# Designing a minibinder against cytidine deaminase

The target is a cytidine deaminase from Sordariomyceta.

Target sequence: MSSPFPQSQPQPPPPTHSSADEAAVGGACGDHGLSRAEFDELRRRATAAKATCYAPYSNFRVGACALSEGGGGPEGAASPYISGANVENASYPVGVCAEVTTLSSAVTSGHRRFRALAVATDVAPPASPCGRCRQFIREFCPLDMPILMFDKNEDFIVMKLEALLPLSFGPENLLPPGAAAAAARGSA

Starting binder: MSDKYLDTVRNVFRKFEEKGYKNVEISLQDFFILDKVLARYGFVLDARQPSENIMEIEIYDPNSGKTYIIRFNRYTGLAEMIEKPQ

Predicted complex (target, then binder):
Amino acid sequence: MSSPFPQSQPQPPPPTHSSADEAAVGGACGDHGLSRAEFDELRRRATAAKATCYAPYSNFRVGACALSEGGGGPEGAASPYISGANVENASYPVGVCAEVTTLSSAVTSGHRRFRALAVATDVAPPASPCGRCRQFIREFCPLDMPILMFDKNEDFIVMKLEALLPLSFGPENLLPPGAAAAAARGSA
Amino acid sequence: MSDKYLDTVRNVFRKFEEKGYKNVEISLQDFFILDKVLARYGFVLDARQPSENIMEIEIYDPNSGKTYIIRFNRYTGLAEMIEKPQ
Repeated sequence: MSSPFPQSQPQPPPPTHSSADEAAVGGACGDHGLSRAEFDELRRRATAAKATCYAPYSNFRVGACALSEGGGGPEGAASPYISGANVENASYPVGVCAEVTTLSSAVTSGHRRFRALAVATDVAPPASPCGRCRQFIREFCPLDMPILMFDKNEDFIVMKLEALLPLSFGPENLLPPGAAAAAARGSA
Repeated sequence: MSDKYLDTVRNVFRKFEEKGYKNVEISLQDFFILDKVLARYGFVLDARQPSENIMEIEIYDPNSGKTYIIRFNRYTGLAEMIEKPQ
């Protein structure tokens, strides 16, 4: 097969699961180093965050929730969970995805390392972060971090960030080797 | 719950097919829904606003391997869908 564009995917997408399927939830948690409580909080908070969006032009809501890595949050932080939602703009390309609002808020509040990100939308089957949002996530999040994608029925897919961004560009590609290690530890 | 957002997207493409991909009447809300849904399912390559009233989505169709621009004039309410050269 000859194509001018790379179109193959290295792996099939993971199957969609119901949040009521305890075995599927347990498997996702085990595979990604999440406790059941962490999974449930990510789902609940991402879903609830949809109500906080500013989407007067589409009424299409997206909520997100990031889980900050333990001990990596700012002093006095009340919760390791940071939520956000999409913010539309009358100047069409200026709008901001839920993932971007969530991580921007988290970073400006002093969070620098993350263990998981959940996204909830009002469509089914589960939808992924858009291309721009995937690259924004890449800046702050490890490639092996789980991305939990919940649909309107709270059915879900979990994928590692690396599966959403094969051959991605990140801070380690711009910084000297020693500086890249320091940046990954959140000292930048 | 109905998939009203997916139904909106399907209806917009049906209108394009019916009108020969030119002078298709859609609402501003239809255009925003089209962009958000297609982006979340991985079809959107770019989003532009070249002028105050002109909004564009560049989309890739993996079935045909072709790229299209959906151009919407929010002042007139008219949209068109243009195939980009490969």

All structures and binding effects described here are computed predictions, not experimental measurements.

## The binder's second helix and Gln49 loop

What happens when the binder's Asp35 goes to Ile and Arg40 to Tyr? Asp35 hydrogen-bonds to the target's Tyr92, while Arg40 rests on Val62, forms a salt bridge with Glu99 and hydrogen-bonds to Ser128.

The pair is predicted to impair binding severely, and the starting design remains the parent. No reliable binding arrangement emerges. Losing both charged anchors is a plausible cause, though their shares cannot be separated.

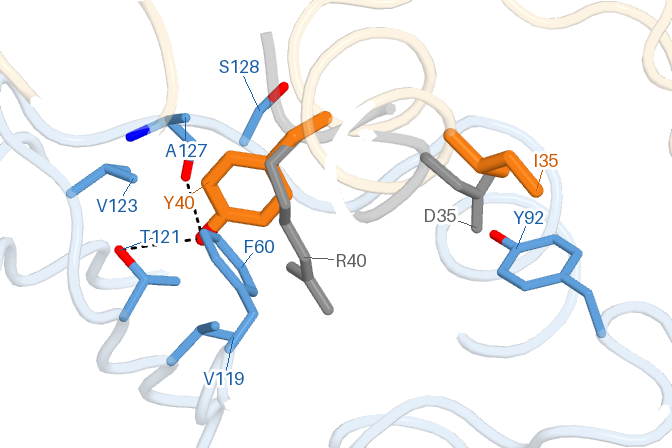
Arg40 to Tyr and Asp35 to Ile near the target's Phe60, Tyr92 and Ser128, with old side chains gray, new ones orange and target residues blue. Dashes in these pictures mark polar contacts in a single prediction; the text counts only contacts that most of the models share.

Can the binder take Phe31 to Tyr together with Tyr41 to Phe? Phe31 touches the target's Tyr92; Tyr41 lies against Val123, Pro125 and Ala127 and hydrogen-bonds to the Pro125 backbone.

This design is predicted to impair binding and is dropped. Tyr31 finds no lasting contact, and Phe41 keeps the packing but lacks the hydroxyl for the hydrogen bond. Either loss could be responsible.

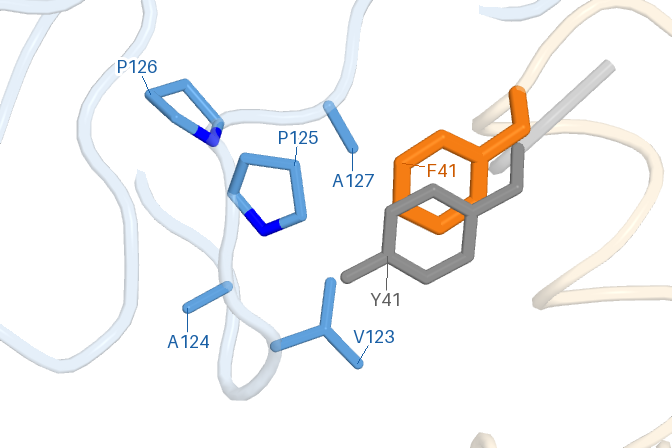
Tyr41 to Phe beside the target's Val123, Pro125 and Ala127.

What about Met1 to Trp with Gln49 to Ile? The binder's Met1 has no stable contact, while Gln49 touches the target's Pro93 and hydrogen-bonds to the Tyr92 backbone.

Binding is predicted to suffer, so the parent stays. Trp1 also finds no partner. Ile49 packs along the target's Ser91, Tyr92 and Pro93, but the hydrogen bonds to Tyr92 from binder positions 49 and 35 disappear. The added packing may not repay those losses.

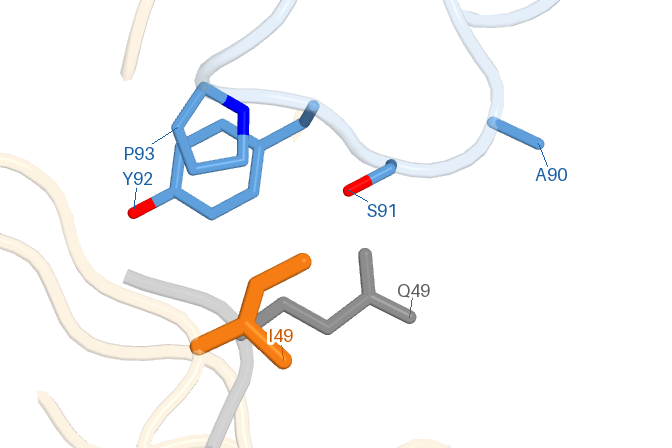
Gln49 to Ile beside the target's Ser91, Tyr92 and Pro93.

## Binder position 36 and the target's Glu88

How does Lys36 to Arg fare, given that this binder lysine lies against the target's Phe60 and Glu88?

Predicted binding is essentially unchanged, and Lys36 stays. The binder shifts, with Arg36 touching Phe60 and forming a salt bridge with Glu88. The new ion pair may only just repay the cost of shedding water.

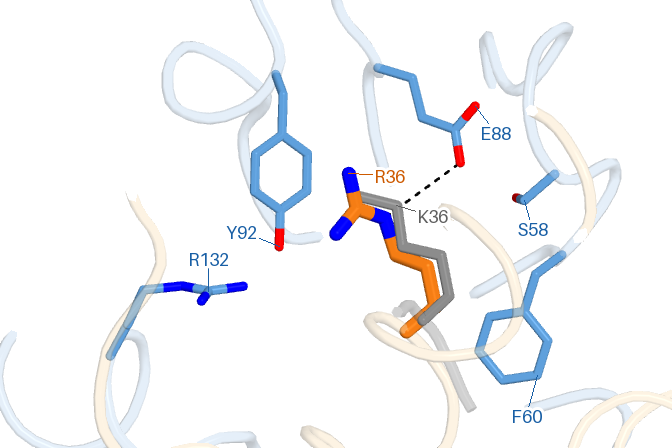
Lys36 to Arg near the target's Phe60 and Glu88.

And Lys36 to His, replacing the same lysine against Phe60 and Glu88?

This mutation is predicted to improve binding, and the design becomes the parent. The binder shifts here too, and His36 touches Phe60 and hydrogen-bonds to Glu88. The binder's Phe32 now also reaches Glu88, and Tyr41 bonds to the target's Ala124 backbone. A compact polar ring probably fits here better than a long, flexible chain.

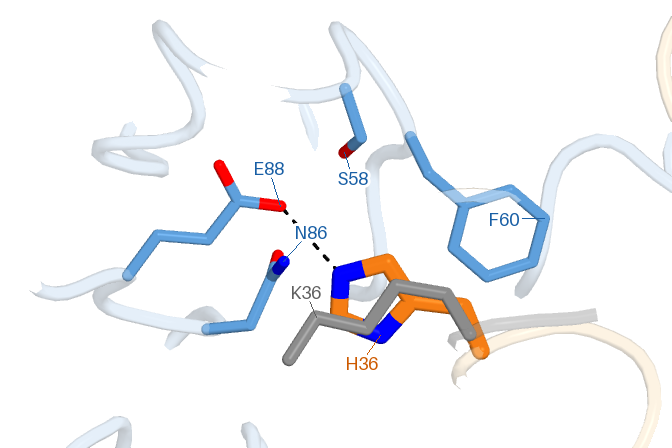
Lys36 to His near the target's Phe60 and Glu88.

## The binder's second strand and second helix

Does Ile59 to Gln matter, when this binder strand residue has no persistent contact with the target?

It is predicted to make little difference and is not kept. Gln59 makes no lasting contact either. The binder moves and loses some contacts elsewhere, including Ile57 against the target's Tyr92, at no evident cost.

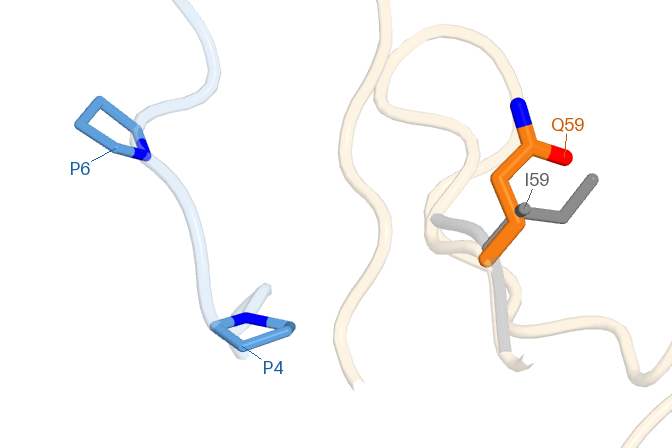
Ile59 to Gln, with the target's Pro4 and Pro6.

What does Tyr60 to Glu do, where the binder's tyrosine only grazes the target's Pro6?

Binding is predicted to stay about level, and the parent stands. Glu60 just brushes the target's Ser8 and Leu175, while the binder's Arg10 gains a hydrogen bond to Asn173. Position 60 seems too peripheral for its charge to matter.

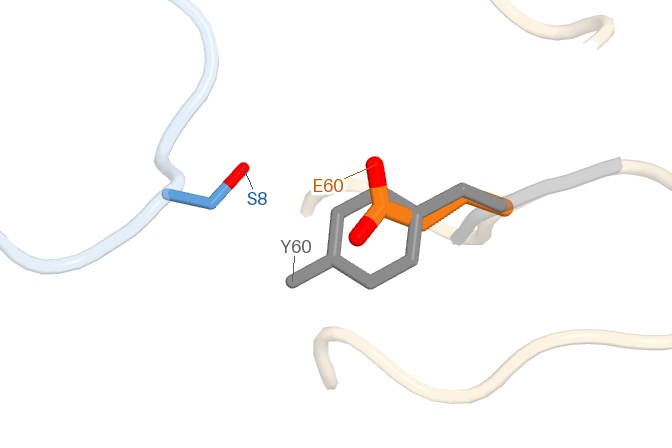
Tyr60 to Glu near the target's Ser8, with the old binder overlaid on the new pose.

What follows from Phe32 to Glu? This binder ring packs against the target's Tyr57, Ser58, Glu88 and Tyr92.

The mutation is predicted to impair binding and is discarded. Glu32 still touches Tyr57, Ser58 and Tyr92, but brings a negative charge close to Glu88. Repulsion and the loss of a ring among tyrosines probably both contribute.

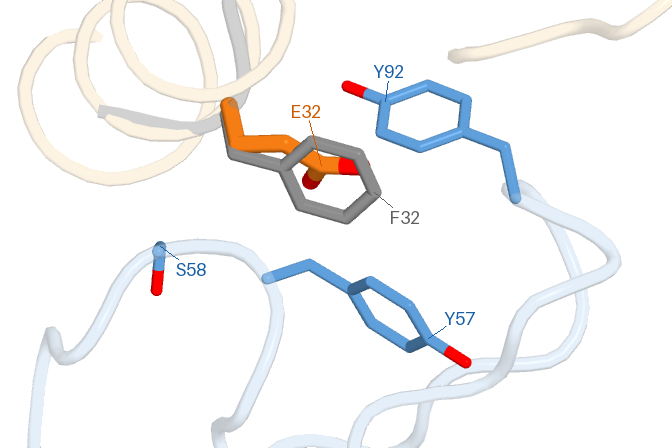
Phe32 to Glu near the target's Tyr57, Ser58 and Tyr92, with the old binder overlaid on the new pose.

What of Tyr41 to Glu? In the parent, this tyrosine covers the target's Val123, Pro125 and Ala127 and bonds to the backbone of Ala124 and Pro125.

The prediction is impaired binding, so Tyr41 stays. Glu41 holds no stable contact, the binder shifts, and its Arg40 loses a backbone hydrogen bond to the target's Ser128. This largely nonpolar loop likely suits a ring better than a carboxylate.

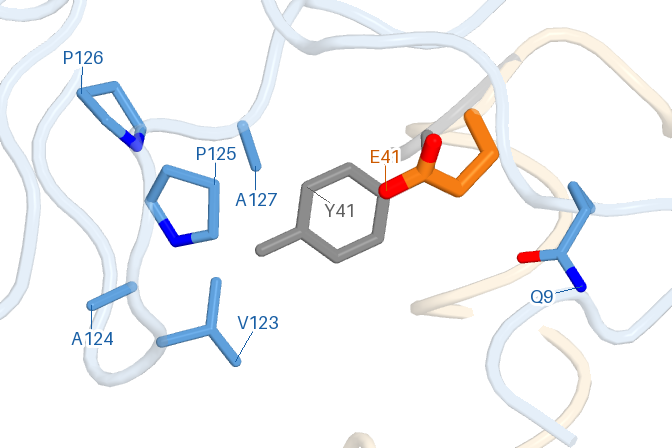
Tyr41 to Glu beside the target's loop from Val123 to Ala127.

How do Ile33 to Val and Arg40 to Asn work together? The binder's Ile33 touches the target's Ser58, and Arg40 engages Val62, Glu99 and Ser128.

Together they are predicted to impair binding, and neither is kept. Val33 still touches Ser58. Asn40 retains backbone hydrogen bonding to Ser128 but loses Val62 and the Glu99 salt bridge. That is a likely cause, although a cost from Val33 cannot be excluded.

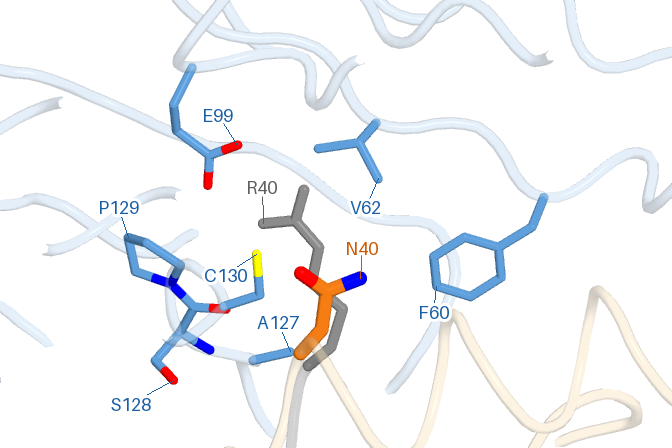
Arg40 to Asn near the target's Val62, Glu99 and Ser128.

## The binder's first helix, second strand and Glu25 loop

What comes of Leu6 to Ile, at a binder position that only skims the target's Ala124?

No appreciable change in binding is predicted, and Leu6 remains. Ile6 packs against the target's Val123 and Leu174, but this extra nonpolar contact apparently adds little.

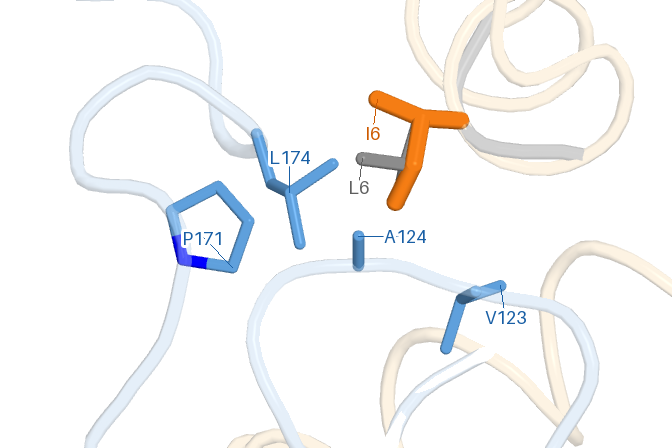
Leu6 to Ile near the target's Val123, Ala124 and Leu174, with the old binder overlaid on the new pose.

How about Tyr60 to Phe, again replacing the binder tyrosine that grazes the target's Pro6?

Predicted binding holds steady, and the parent is retained. The new ring makes only glancing contact with the target's Leu175. As with glutamate, the result suggests a tolerant position.

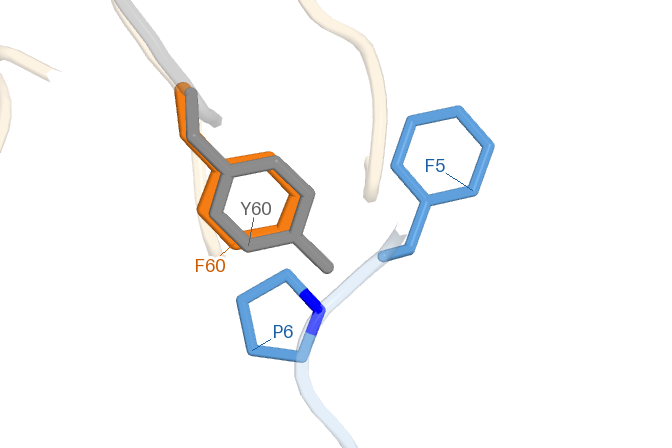
Tyr60 to Phe near the target's Phe5 and Pro6, with the old binder overlaid on the new pose.

What happens with Tyr5 to Phe plus Met55 to Phe? The binder's Tyr5 packs against the target's Asn59, Phe60, Asp122 and Val123 and bonds to the Asn59 backbone, while Met55 touches Tyr92.

The pair is predicted to improve binding and joins His36 in the parent. Phe5 keeps the packing without the hydrogen bond, and Phe55 meets Tyr92. The binder's Asp35 and Gln49 lose their bonds to Tyr92, but its Glu56 backbone gains one, and Gln49 bonds to the target's Ser91. Ring-to-ring packing at position 55 may help, though neither mutation is tested alone.

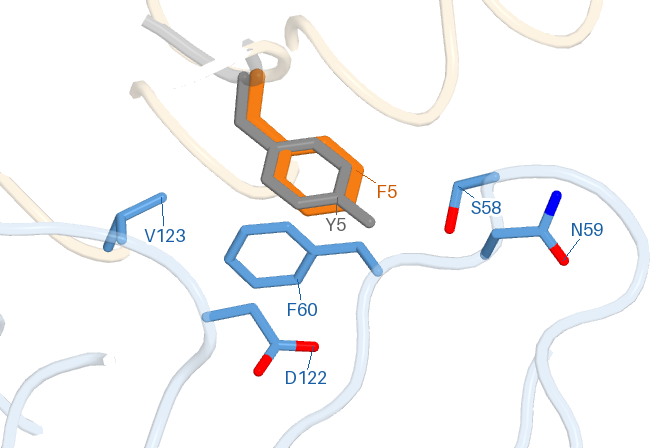
Tyr5 to Phe among the target's Asn59, Phe60, Asp122 and Val123.

What does Glu25 to Lys do, reversing the charge of a binder loop residue with no lasting target contact?

It is predicted to improve binding and is carried into the parent. Lys25 has no stable contact either, although the binder's Tyr68 now touches the target's Ala183. The contacts offer no clear explanation for the gain.

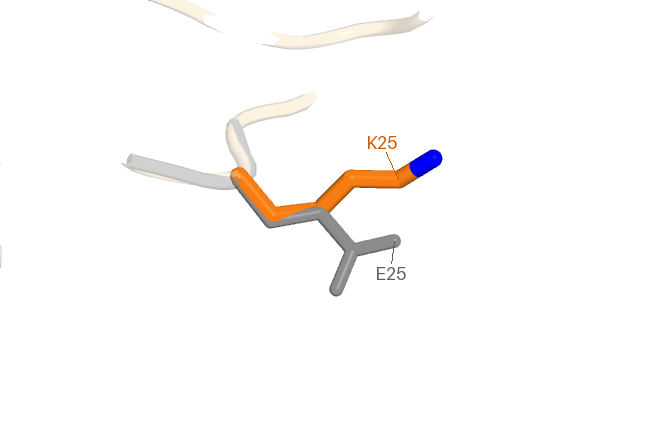
Glu25 to Lys, with the old binder overlaid on the new pose and no target residue close enough to draw.

## Around the target's Tyr57, Ser58 and Tyr92

What is the effect of Leu28 to Phe, where the binder's leucine just reaches the target's Tyr57?

The larger residue is predicted to impair binding, and Leu28 stays. Phe28 does pack against Tyr57, while the binder's Glu83 loses contact with the target's Ala184. The bulk may disturb the wider fit, but the contacts leave the cause unclear.

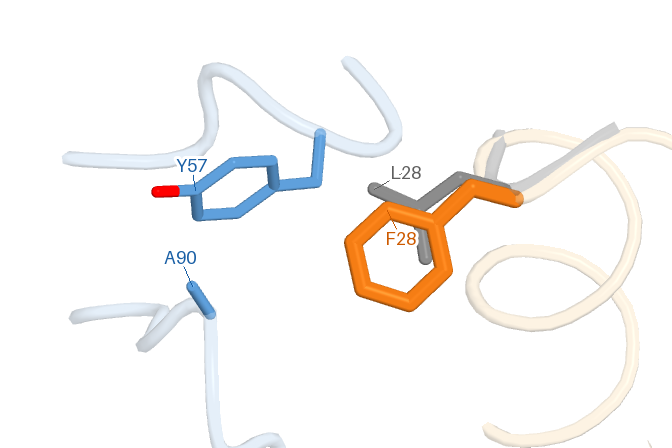
Leu28 to Phe near the target's Tyr57 and Ala90.

What about Phe55 to Tyr, adding a hydroxyl to the binder ring that rests on the target's Tyr92?

Binding is predicted to weaken, so Phe55 is retained. Tyr55 still touches Tyr92 and hydrogen-bonds to the target's Ala90 backbone, but the binder loses Glu56's backbone bond to Tyr92 and Glu83's contact with Ala184. Accommodating the hydroxyl may cost more than its bond returns.

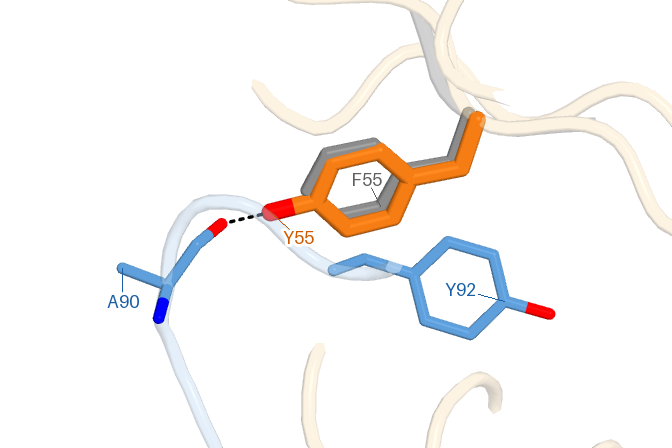
Phe55 to Tyr beside the target's Ala90 and Tyr92.

How does Ile33 to Leu fare, swapping the binder residue against the target's Ser58 for its isomer?

It is predicted to impair binding sharply and is not adopted. Leu33 touches both Ser58 and the target's Phe60, and the binder's Gln29 gains a bond to the Ser58 backbone. These contacts do not explain so large a drop, though the side chain's branching may matter.

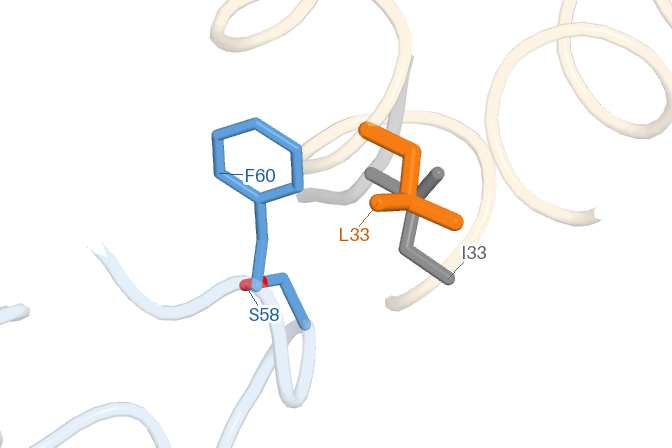
Ile33 to Leu beside the target's Ser58 and Phe60.

## What the target asks of a binder

The best design overall combines Tyr5 to Phe, Glu25 to Lys, Lys36 to His and Met55 to Phe. It is predicted to bind far better than the starting design, with a confidently modelled interface.

Final binder: MSDKFLDTVRNVFRKFEEKGYKNVKISLQDFFILDHVLARYGFVLDARQPSENIFEIEIYDPNSGKTYIIRFNRYTGLAEMIEKPQ

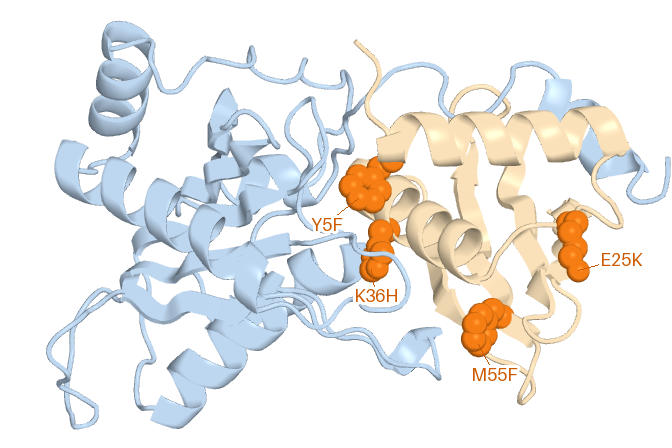
The final complex, with the target pale blue, the binder pale orange and the side chains that differ from the start as orange spheres.

The predictions favor a binder whose second helix carries the interface: Phe32 among the target's tyrosines, Ile33 against Ser58, His36 between Phe60 and Glu88, and Tyr41 on the loop from Val123 to Ala127. They also support keeping Arg40 paired with the target's Glu99, and the binder's Phe31, Asp35 and Gln49 around Tyr92, although these four are changed only alongside other mutations. Phe5 and Phe55 are favored as a pair, and Lys25 for reasons that remain unclear. Binder positions 6, 59 and 60 tolerate the substitutions tried.

The predictions argue against glutamate at binder position 32 or 41, phenylalanine at 28, leucine at 33 and tyrosine at 55. On this target, an added contact is not by itself a sign of better predicted binding.